Researcher: The target is the calponin-homology domain of human dystonin.

Target sequence: MSAKERLLLWTQQATEGYAGIRCENFTTCWRDGKLFNAIIHKYRPDLIDMNTVAVQSNLANLEHAFYVAEKIGVIRLLDPEDVDVSSPDEKSVITYVSSLYDAFP

Starting minibinder sequence: MSEVKEKLLAIVKKHAGENGKKLTEEVADAAVEEAVRKIATGRPLEKVVRRLVKYLMIQEFQKRGLPVDVNQ

Folding the sequences together gives this model.
């Protein structure tokens, strides 16, 4: 199993049970910011309000996730504008999600 | 492999010079080695690479007790 496949599997496992989540790639599935927030919520439910995430815009969700992640030591590699596009850069998303993986147990 | 390492080293040296920090071969090598490990197959956006290299360089300075400007 490749490193990319292991990372995707980890993401799918971390977000199991979260409503409205599709985790099939490292591009379009991340656009609305819900995956980023769900991962953080899985490990730090005290820092994310998933009810707010469910109703916010893509840019607001992305900014919120990156802000919270930075506060817990995940460097801000991406801006919301890099992800809220029709075809986000796969290698950049993988690099950031790998940093999330390294930050949680 | 050697070419990727050389390109990353050039980024480390440029960033260190722009922040006025002293750069040793040991700091540069450590930052490059970690960046290689963190960058998967392929190449991320240029901004992502620069931000990762900056972060790793700062961490290496801090580990060695070297000066770090938090505003840079």
């Amino acid at each position: 199993m490749s490193a990319k496949e292991r990372l995707l599997l980890w993401t799918q496992q971390a977000t199991e049970g979260y409503a409205g989540i599709r985790c099939e790639n490292f591009t379009t599935c991340w656009r609305d910011g819900k995956l980023f927030n769900a991962i953080i919520h899985k490990y730090r439910p005290d820092l994310i309000d998933m009810n707010t995430v469910a109703v916010q815009s893509n840019l607001a969700n992305l900014e919120h996730a990156f802000y919270v992640a930075e506060k817990i030591g995940v460097i801000r590699l991406l801006d919301p504008e890099d992800v809220d596009v029709s075809s986000p850069d796969e290698k950049s998303v993988i690099t950031y999600v790998s940093s999330l993986y390294d930050a949680f147990p | 492999m050697s070419e990727v390492k050389e390109k990353l080293l050039a980024i480390v040296k440029k960033h260190a010079g722009e922040n006025g920090k002293k750069l040793t071969e040991e700091v540069a090598d450590a930052a490059v080695e970690e960046a290689v490990r963190k960058i998967a197959t392929g190449r991320p956006l240029e901004k992502v690479v620069r931000r990762l290299v900056k972060y790793l360089m700062i961490q290496e300075f801090q580990k060695r007790g070297l000066p770090v400007d938090v505003n840079q």

Modeller: Every structure and binding outcome here comes from prediction rather than measurement.

Researcher: Does Pro44Phe, in the binder's third helix, strengthen or weaken the complex?

Modeller: It is predicted to strengthen it greatly. The starting binder has no reliable placement on the target, whereas the variant rests Phe44 against target Lys91 and Ser92. A large hydrophobic ring plausibly offers more surface to bury than proline. This becomes the template, the best design so far, on which further swaps are made.

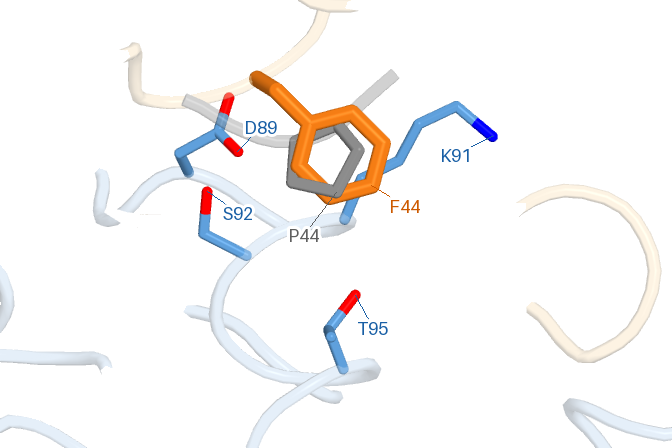
Pro44Phe, with the old side chain gray, the new one orange, and target Asp89, Lys91, Ser92 and Thr95 blue. Only one of the repeated predictions is pictured each time, with dashes for its possible hydrogen bonds; the discussion ignores those that don't recur across predictions.

Researcher: With Lys5Gln in the first helix and Gly42Asn in a loop, does the variant bind less well than the template?

Modeller: No, it is predicted to bind far better. Lys5 only grazes target Asp102, and Gly42 has no lasting partner. Both new amides form hydrogen bonds, Gln5 with target Ser98 and Asn42 with target Asp89, against which it also packs. Binder Val4 now meets target Lys91, which Phe44 leaves for target Leu78 and Asp82. Neither swap can be credited alone, and both enter the template.

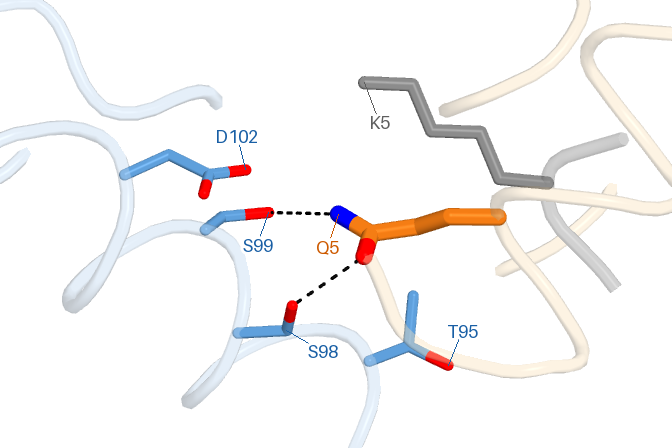
Lys5Gln, with target Thr95, Ser98, Ser99 and Asp102.

Researcher: Explain whether Tyr55His, in the third helix, gains or loses affinity against the template.

Modeller: Neither; predicted affinity is about the same. Either ring lies against target Ile75, which suggests the smaller one suffices. The template keeps Tyr55.

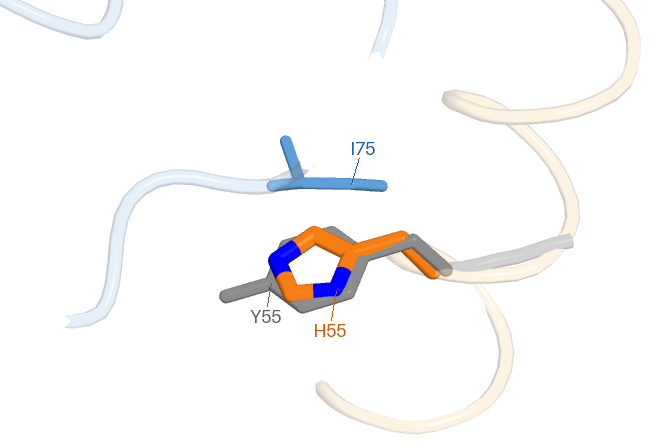
Tyr55His, with target Ile75.

Researcher: My colleague thinks Ser2Gln, in the binder's opening loop, together with Gln5Tyr, binds more poorly than the template. Is that true?

Modeller: Yes, the prediction agrees. Ser2 merely brushes the target, while Gln2 hydrogen-bonds to target Thr95. But Tyr5 loses the bond to target Ser98 and finds no replacement, and binder Val4, Asn42 and Phe44 each lose some packing. Those losses may outweigh the new bond. Neither swap is kept.

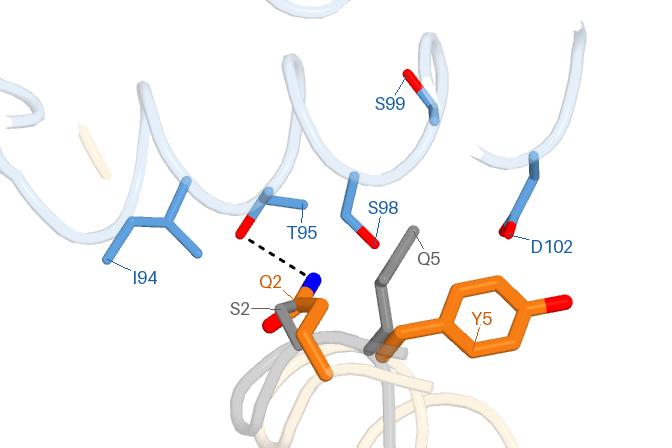
Ser2Gln and Gln5Tyr, with target Ile94, Thr95, Ser98 and Asp102.

Researcher: Does Asn42His strengthen or weaken the complex?

Modeller: It weakens it sharply in the prediction. Like asparagine, histidine hydrogen-bonds to and lies against target Asp89, so the local contacts don't explain the drop. Nearby, binder Leu45 loses its backbone hydrogen bond to target Ser92, perhaps because the bulkier ring shifts the third helix. Asn42 stays.

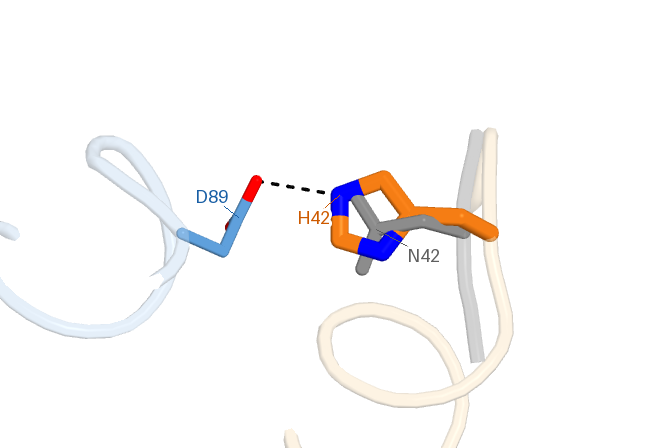
Asn42His, with target Asp89.

Researcher: Does the variant with Leu52Gln, in the third helix, bind less well than the template?

Modeller: No, it is expected to bind about as well. Glutamine sits against target Leu77 as leucine does, its methylene groups perhaps standing in for the hydrophobic side chain. Binder Gln5 also gains a hydrogen bond to the backbone of target Thr95. With no clear advantage, the template is unchanged.

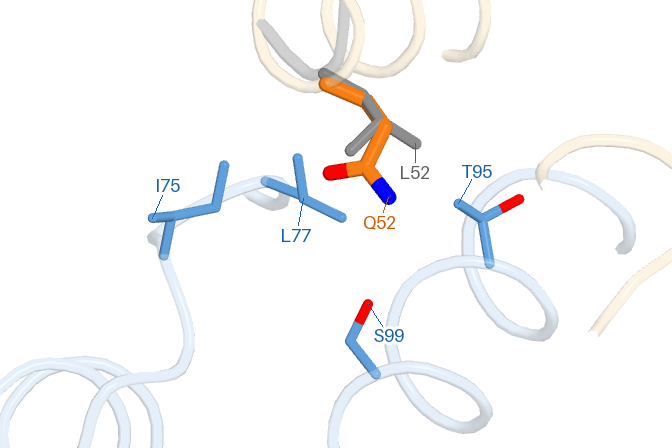
Leu52Gln, with target Ile75, Leu77, Thr95 and Ser99.

Researcher: The next step is Arg51Asn, in the same helix. Does it gain or lose affinity?

Modeller: It loses a great deal of predicted affinity. Arg51 forms a salt bridge with target Asp79, lies along target Leu77 and hydrogen-bonds to that residue's backbone. The short, neutral asparagine only skims target Ile75 and Leu77, and binder Leu45 again loses its backbone bond. Arginine's reach and charge probably both matter, and it stays.

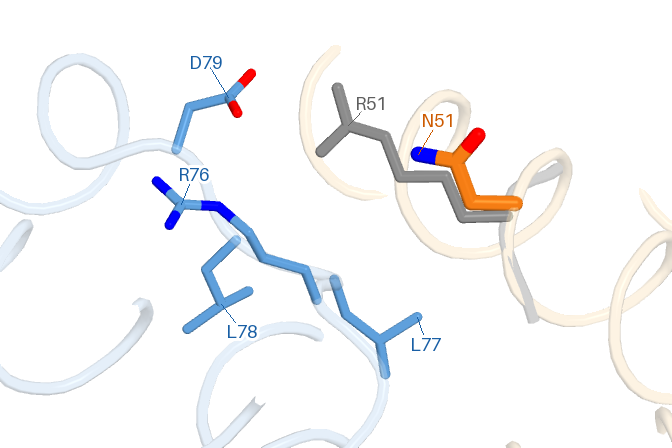
Arg51Asn, with target Arg76, Leu77, Leu78 and Asp79.

Researcher: My colleague expects Gln5Thr to bind more poorly than the template. What is your opinion?

Modeller: No, computed binding is comparable. The shorter threonine gives up the hydrogen bond to target Ser98 and hardly reaches target Thr95, while binder Asn42 and Phe44 shed some packing. That bond therefore seems dispensable, although the template retains Gln5.

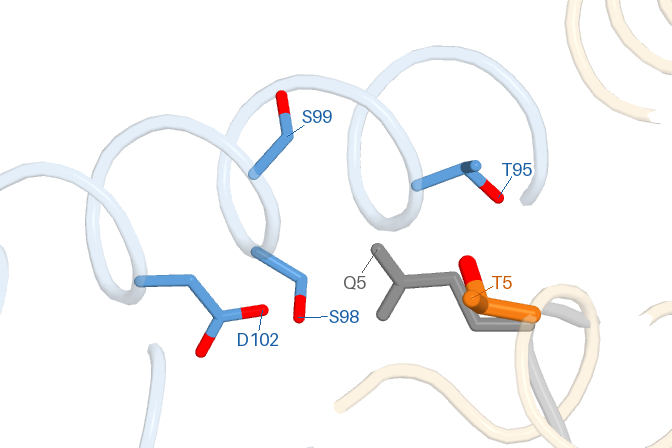
Gln5Thr, with target Thr95, Ser98, Ser99 and Asp102.

Researcher: Do Ser2Asp, Asn42Gly, Phe44Pro and Tyr55Phe together strengthen or weaken the complex?

Modeller: They weaken the modelled complex. Gly42 has no side chain to bond with target Asp89. Phe44 covers target Leu78, Asp82, Val83, Asp89 and Ser92, and proline misses Val83 and Ser92 from that patch. Meanwhile, Asp2 gains a hydrogen bond to target Thr95, and Phe55 keeps the contact with target Ile75. The losses at 42 and 44 are the likelier cause, though this step cannot separate the swaps. None is kept.

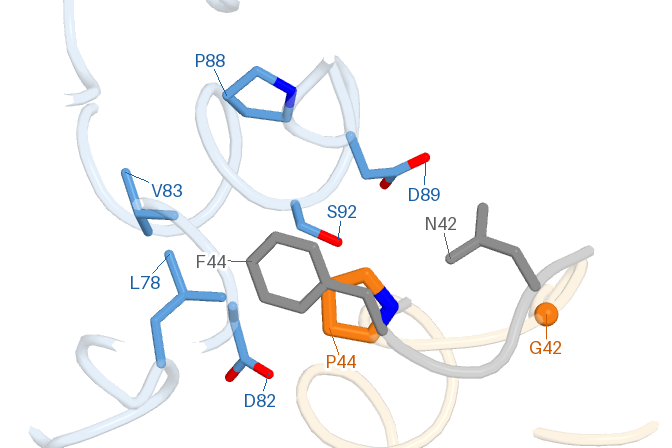
Phe44Pro and Asn42Gly, with target Leu78, Asp82, Val83, Asp89 and Ser92.

Researcher: Does the variant with Ser2Arg and Arg51Val bind less well than the template?

Modeller: Yes, far less well, by prediction. Arg2, like serine, makes only glancing contact. Val51 nestles against target Ile75 and Leu77, but cannot replace arginine's salt bridge or its hydrogen bond to the target backbone. Binder Gln5 and Val48 lose contacts too. Although the swaps come together, the echo of Arg51Asn suggests that packing alone is insufficient at 51. The template stands.

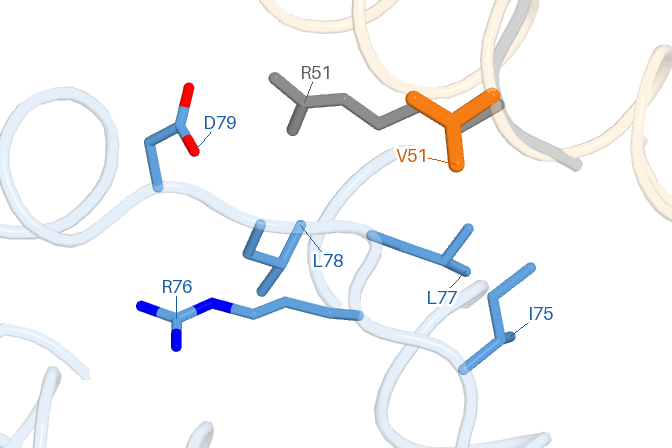
Arg51Val, with target Ile75, Leu77 and Asp79.

Researcher: Explain whether Gln5His gains or loses affinity.

Modeller: Neither; modelled affinity is roughly conserved. His5 drops the bond to target Ser98 and has no consistent partner, and binder Leu52 slips off target Leu77. As with threonine, losing the bond appears to cost little. The swap is not carried forward.

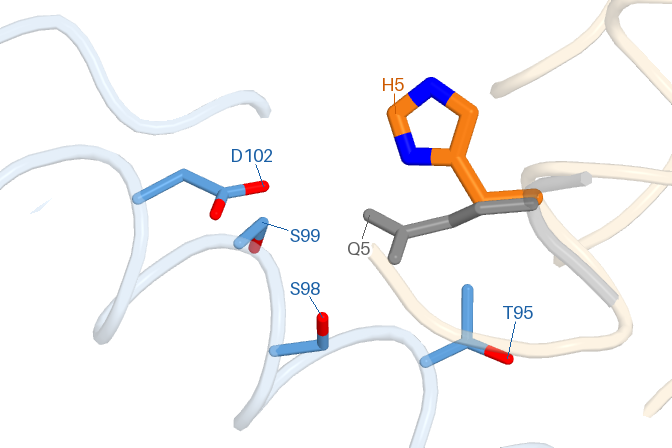
Gln5His, with target Thr95, Ser98, Ser99 and Asp102.

Researcher: Is my colleague right that Asn42Gly plus Phe44Pro, with nothing else changed, binds more poorly than the template?

Modeller: Yes, predicted binding is much poorer. The template's Asn42 bonds to target Asp89 and its Phe44 covers the neighbouring patch; without them, the binder has no dependable placement from which to read contacts. Gln5 is still present, so it seems unable to hold the complex by itself. The milder loss when Ser2Asp and Tyr55Phe accompany this pair suggests that one or both partly compensate. The template is unchanged.

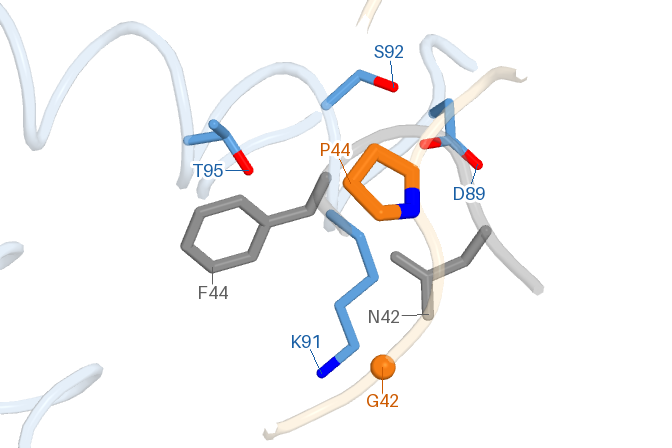
Phe44Pro and Asn42Gly, with the old binder overlaid on the new pose and target Asp89, Lys91, Ser92 and Thr95 drawn.

Researcher: Do Val4Asp, in the first helix, and Phe44Arg strengthen or weaken the complex?

Modeller: They are predicted to weaken it. Asp4 turns valine's packing against target Lys91 into a salt bridge. Arg44 hydrogen-bonds to the backbone of target Ser87 and still touches target Asp89, but leaves the rest of phenylalanine's patch. Binder Gln5, Asn42 and Leu52 also lose contacts. The new polar links may not repay the lost packing, and both swaps are set aside.

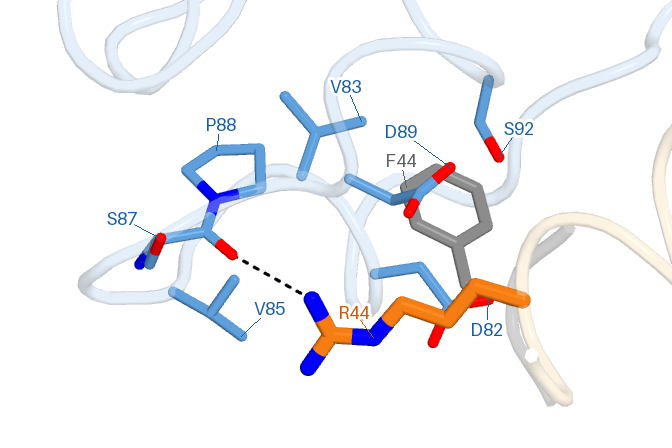
Phe44Arg, with target Asp82, Val83, Ser87, Asp89 and Ser92.

Researcher: Take Val4Ser with Phe44Glu, Leu45Met and Val48Ile, the latter three in the third helix. Does that bind less well than the template?

Modeller: Yes, computed binding falls steeply. Ser4 loses valine's contact with target Lys91, and Glu44 replaces the broad ring with a negative charge beside target Asp82. Met45 still meets target Lys91 and Ser92, while Ile48 adds target Leu78 to valine's contacts. Repulsion and reduced packing at 44 are plausible causes, but no swap is isolated, and none is adopted.

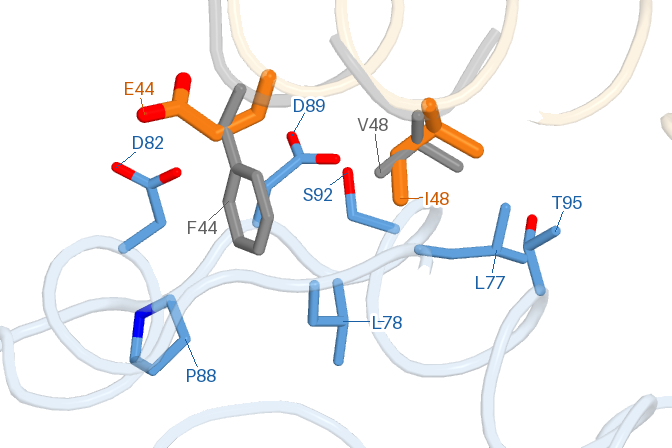
Phe44Glu and Val48Ile, with target Leu77, Leu78, Asp82, Asp89 and Ser92.

Researcher: Consider Val32Ile in the second helix, with Phe44Val, Tyr55His and Phe61Tyr in the third. Is affinity gained or lost?

Modeller: A little predicted affinity is gained. Binder positions 32 and 61 make no sustained target contact before or after, and His55 stays against target Ile75. Val44 keeps only target Asp82 from phenylalanine's patch, but binder Val48 now reaches target Leu78, and Arg51 adds a hydrogen bond to the backbone of target Arg76. Those additions also appear in poorer variants, so the contacts don't clearly explain the gain. All four swaps enter the template, with none individually credited.

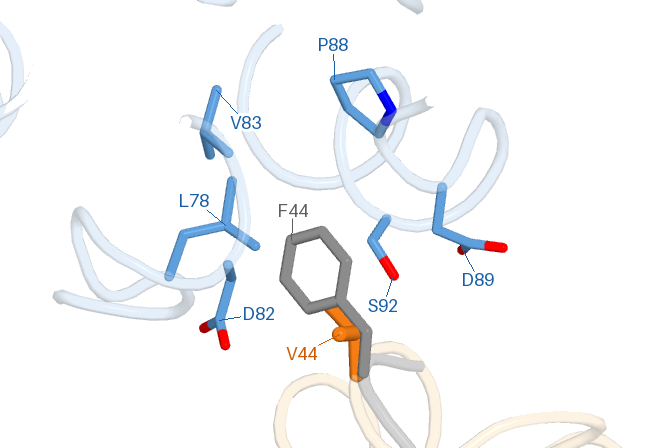
Phe44Val, with target Leu78, Asp82, Val83, Asp89 and Ser92.

Researcher: Which design is best overall?

Modeller: That last one, which has a confidently modelled interface and is predicted to bind far better than the start. Relative to the start, it carries Lys5Gln, Val32Ile, Gly42Asn, Pro44Val, Tyr55His and Phe61Tyr.

Final sequence: MSEVQEKLLAIVKKHAGENGKKLTEEVADAAIEEAVRKIATNRVLEKVVRRLVKHLMIQEYQKRGLPVDVNQ

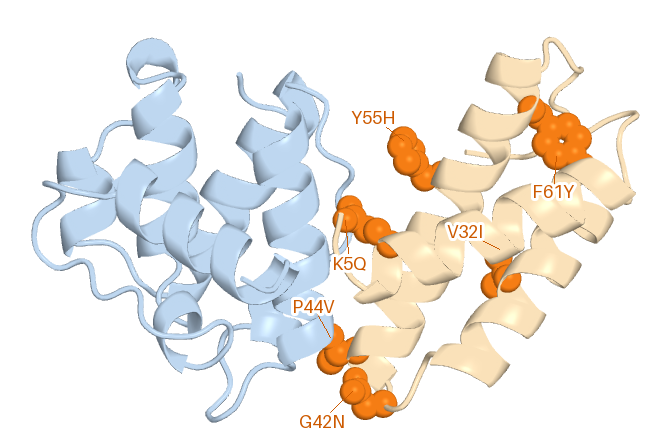
The final complex, with the target pale blue, the binder pale orange and side chains that differ from the start as orange spheres.

Researcher: What does this target want from a binder?

Modeller: The predictions favor an interface carried by the binder's third helix and the loop before it. They favor arginine at 51, reaching target Asp79 and the backbone of target Arg76 and Leu77. Binder Lys47, never varied here, adds salt bridges to target Asp79 and Asp82. At 42 they favor asparagine's compact amide facing target Asp89, and at 44 a hydrophobic side chain, either phenylalanine or, alongside the other final swaps, valine. Binder Leu45 and Val48 supply central packing, with the Leu45 backbone bonded to target Ser92, while Val4 rests against target Lys91.

Other binder positions look more tolerant: glutamine, threonine or histidine at 5, leucine or glutamine at 52, and tyrosine or histidine at 55. The predictions argue against short, neutral residues at 51, histidine at 42, and glycine at 42 paired with proline at 44. They also disfavor either charge at 44, though that evidence comes only from combined swaps.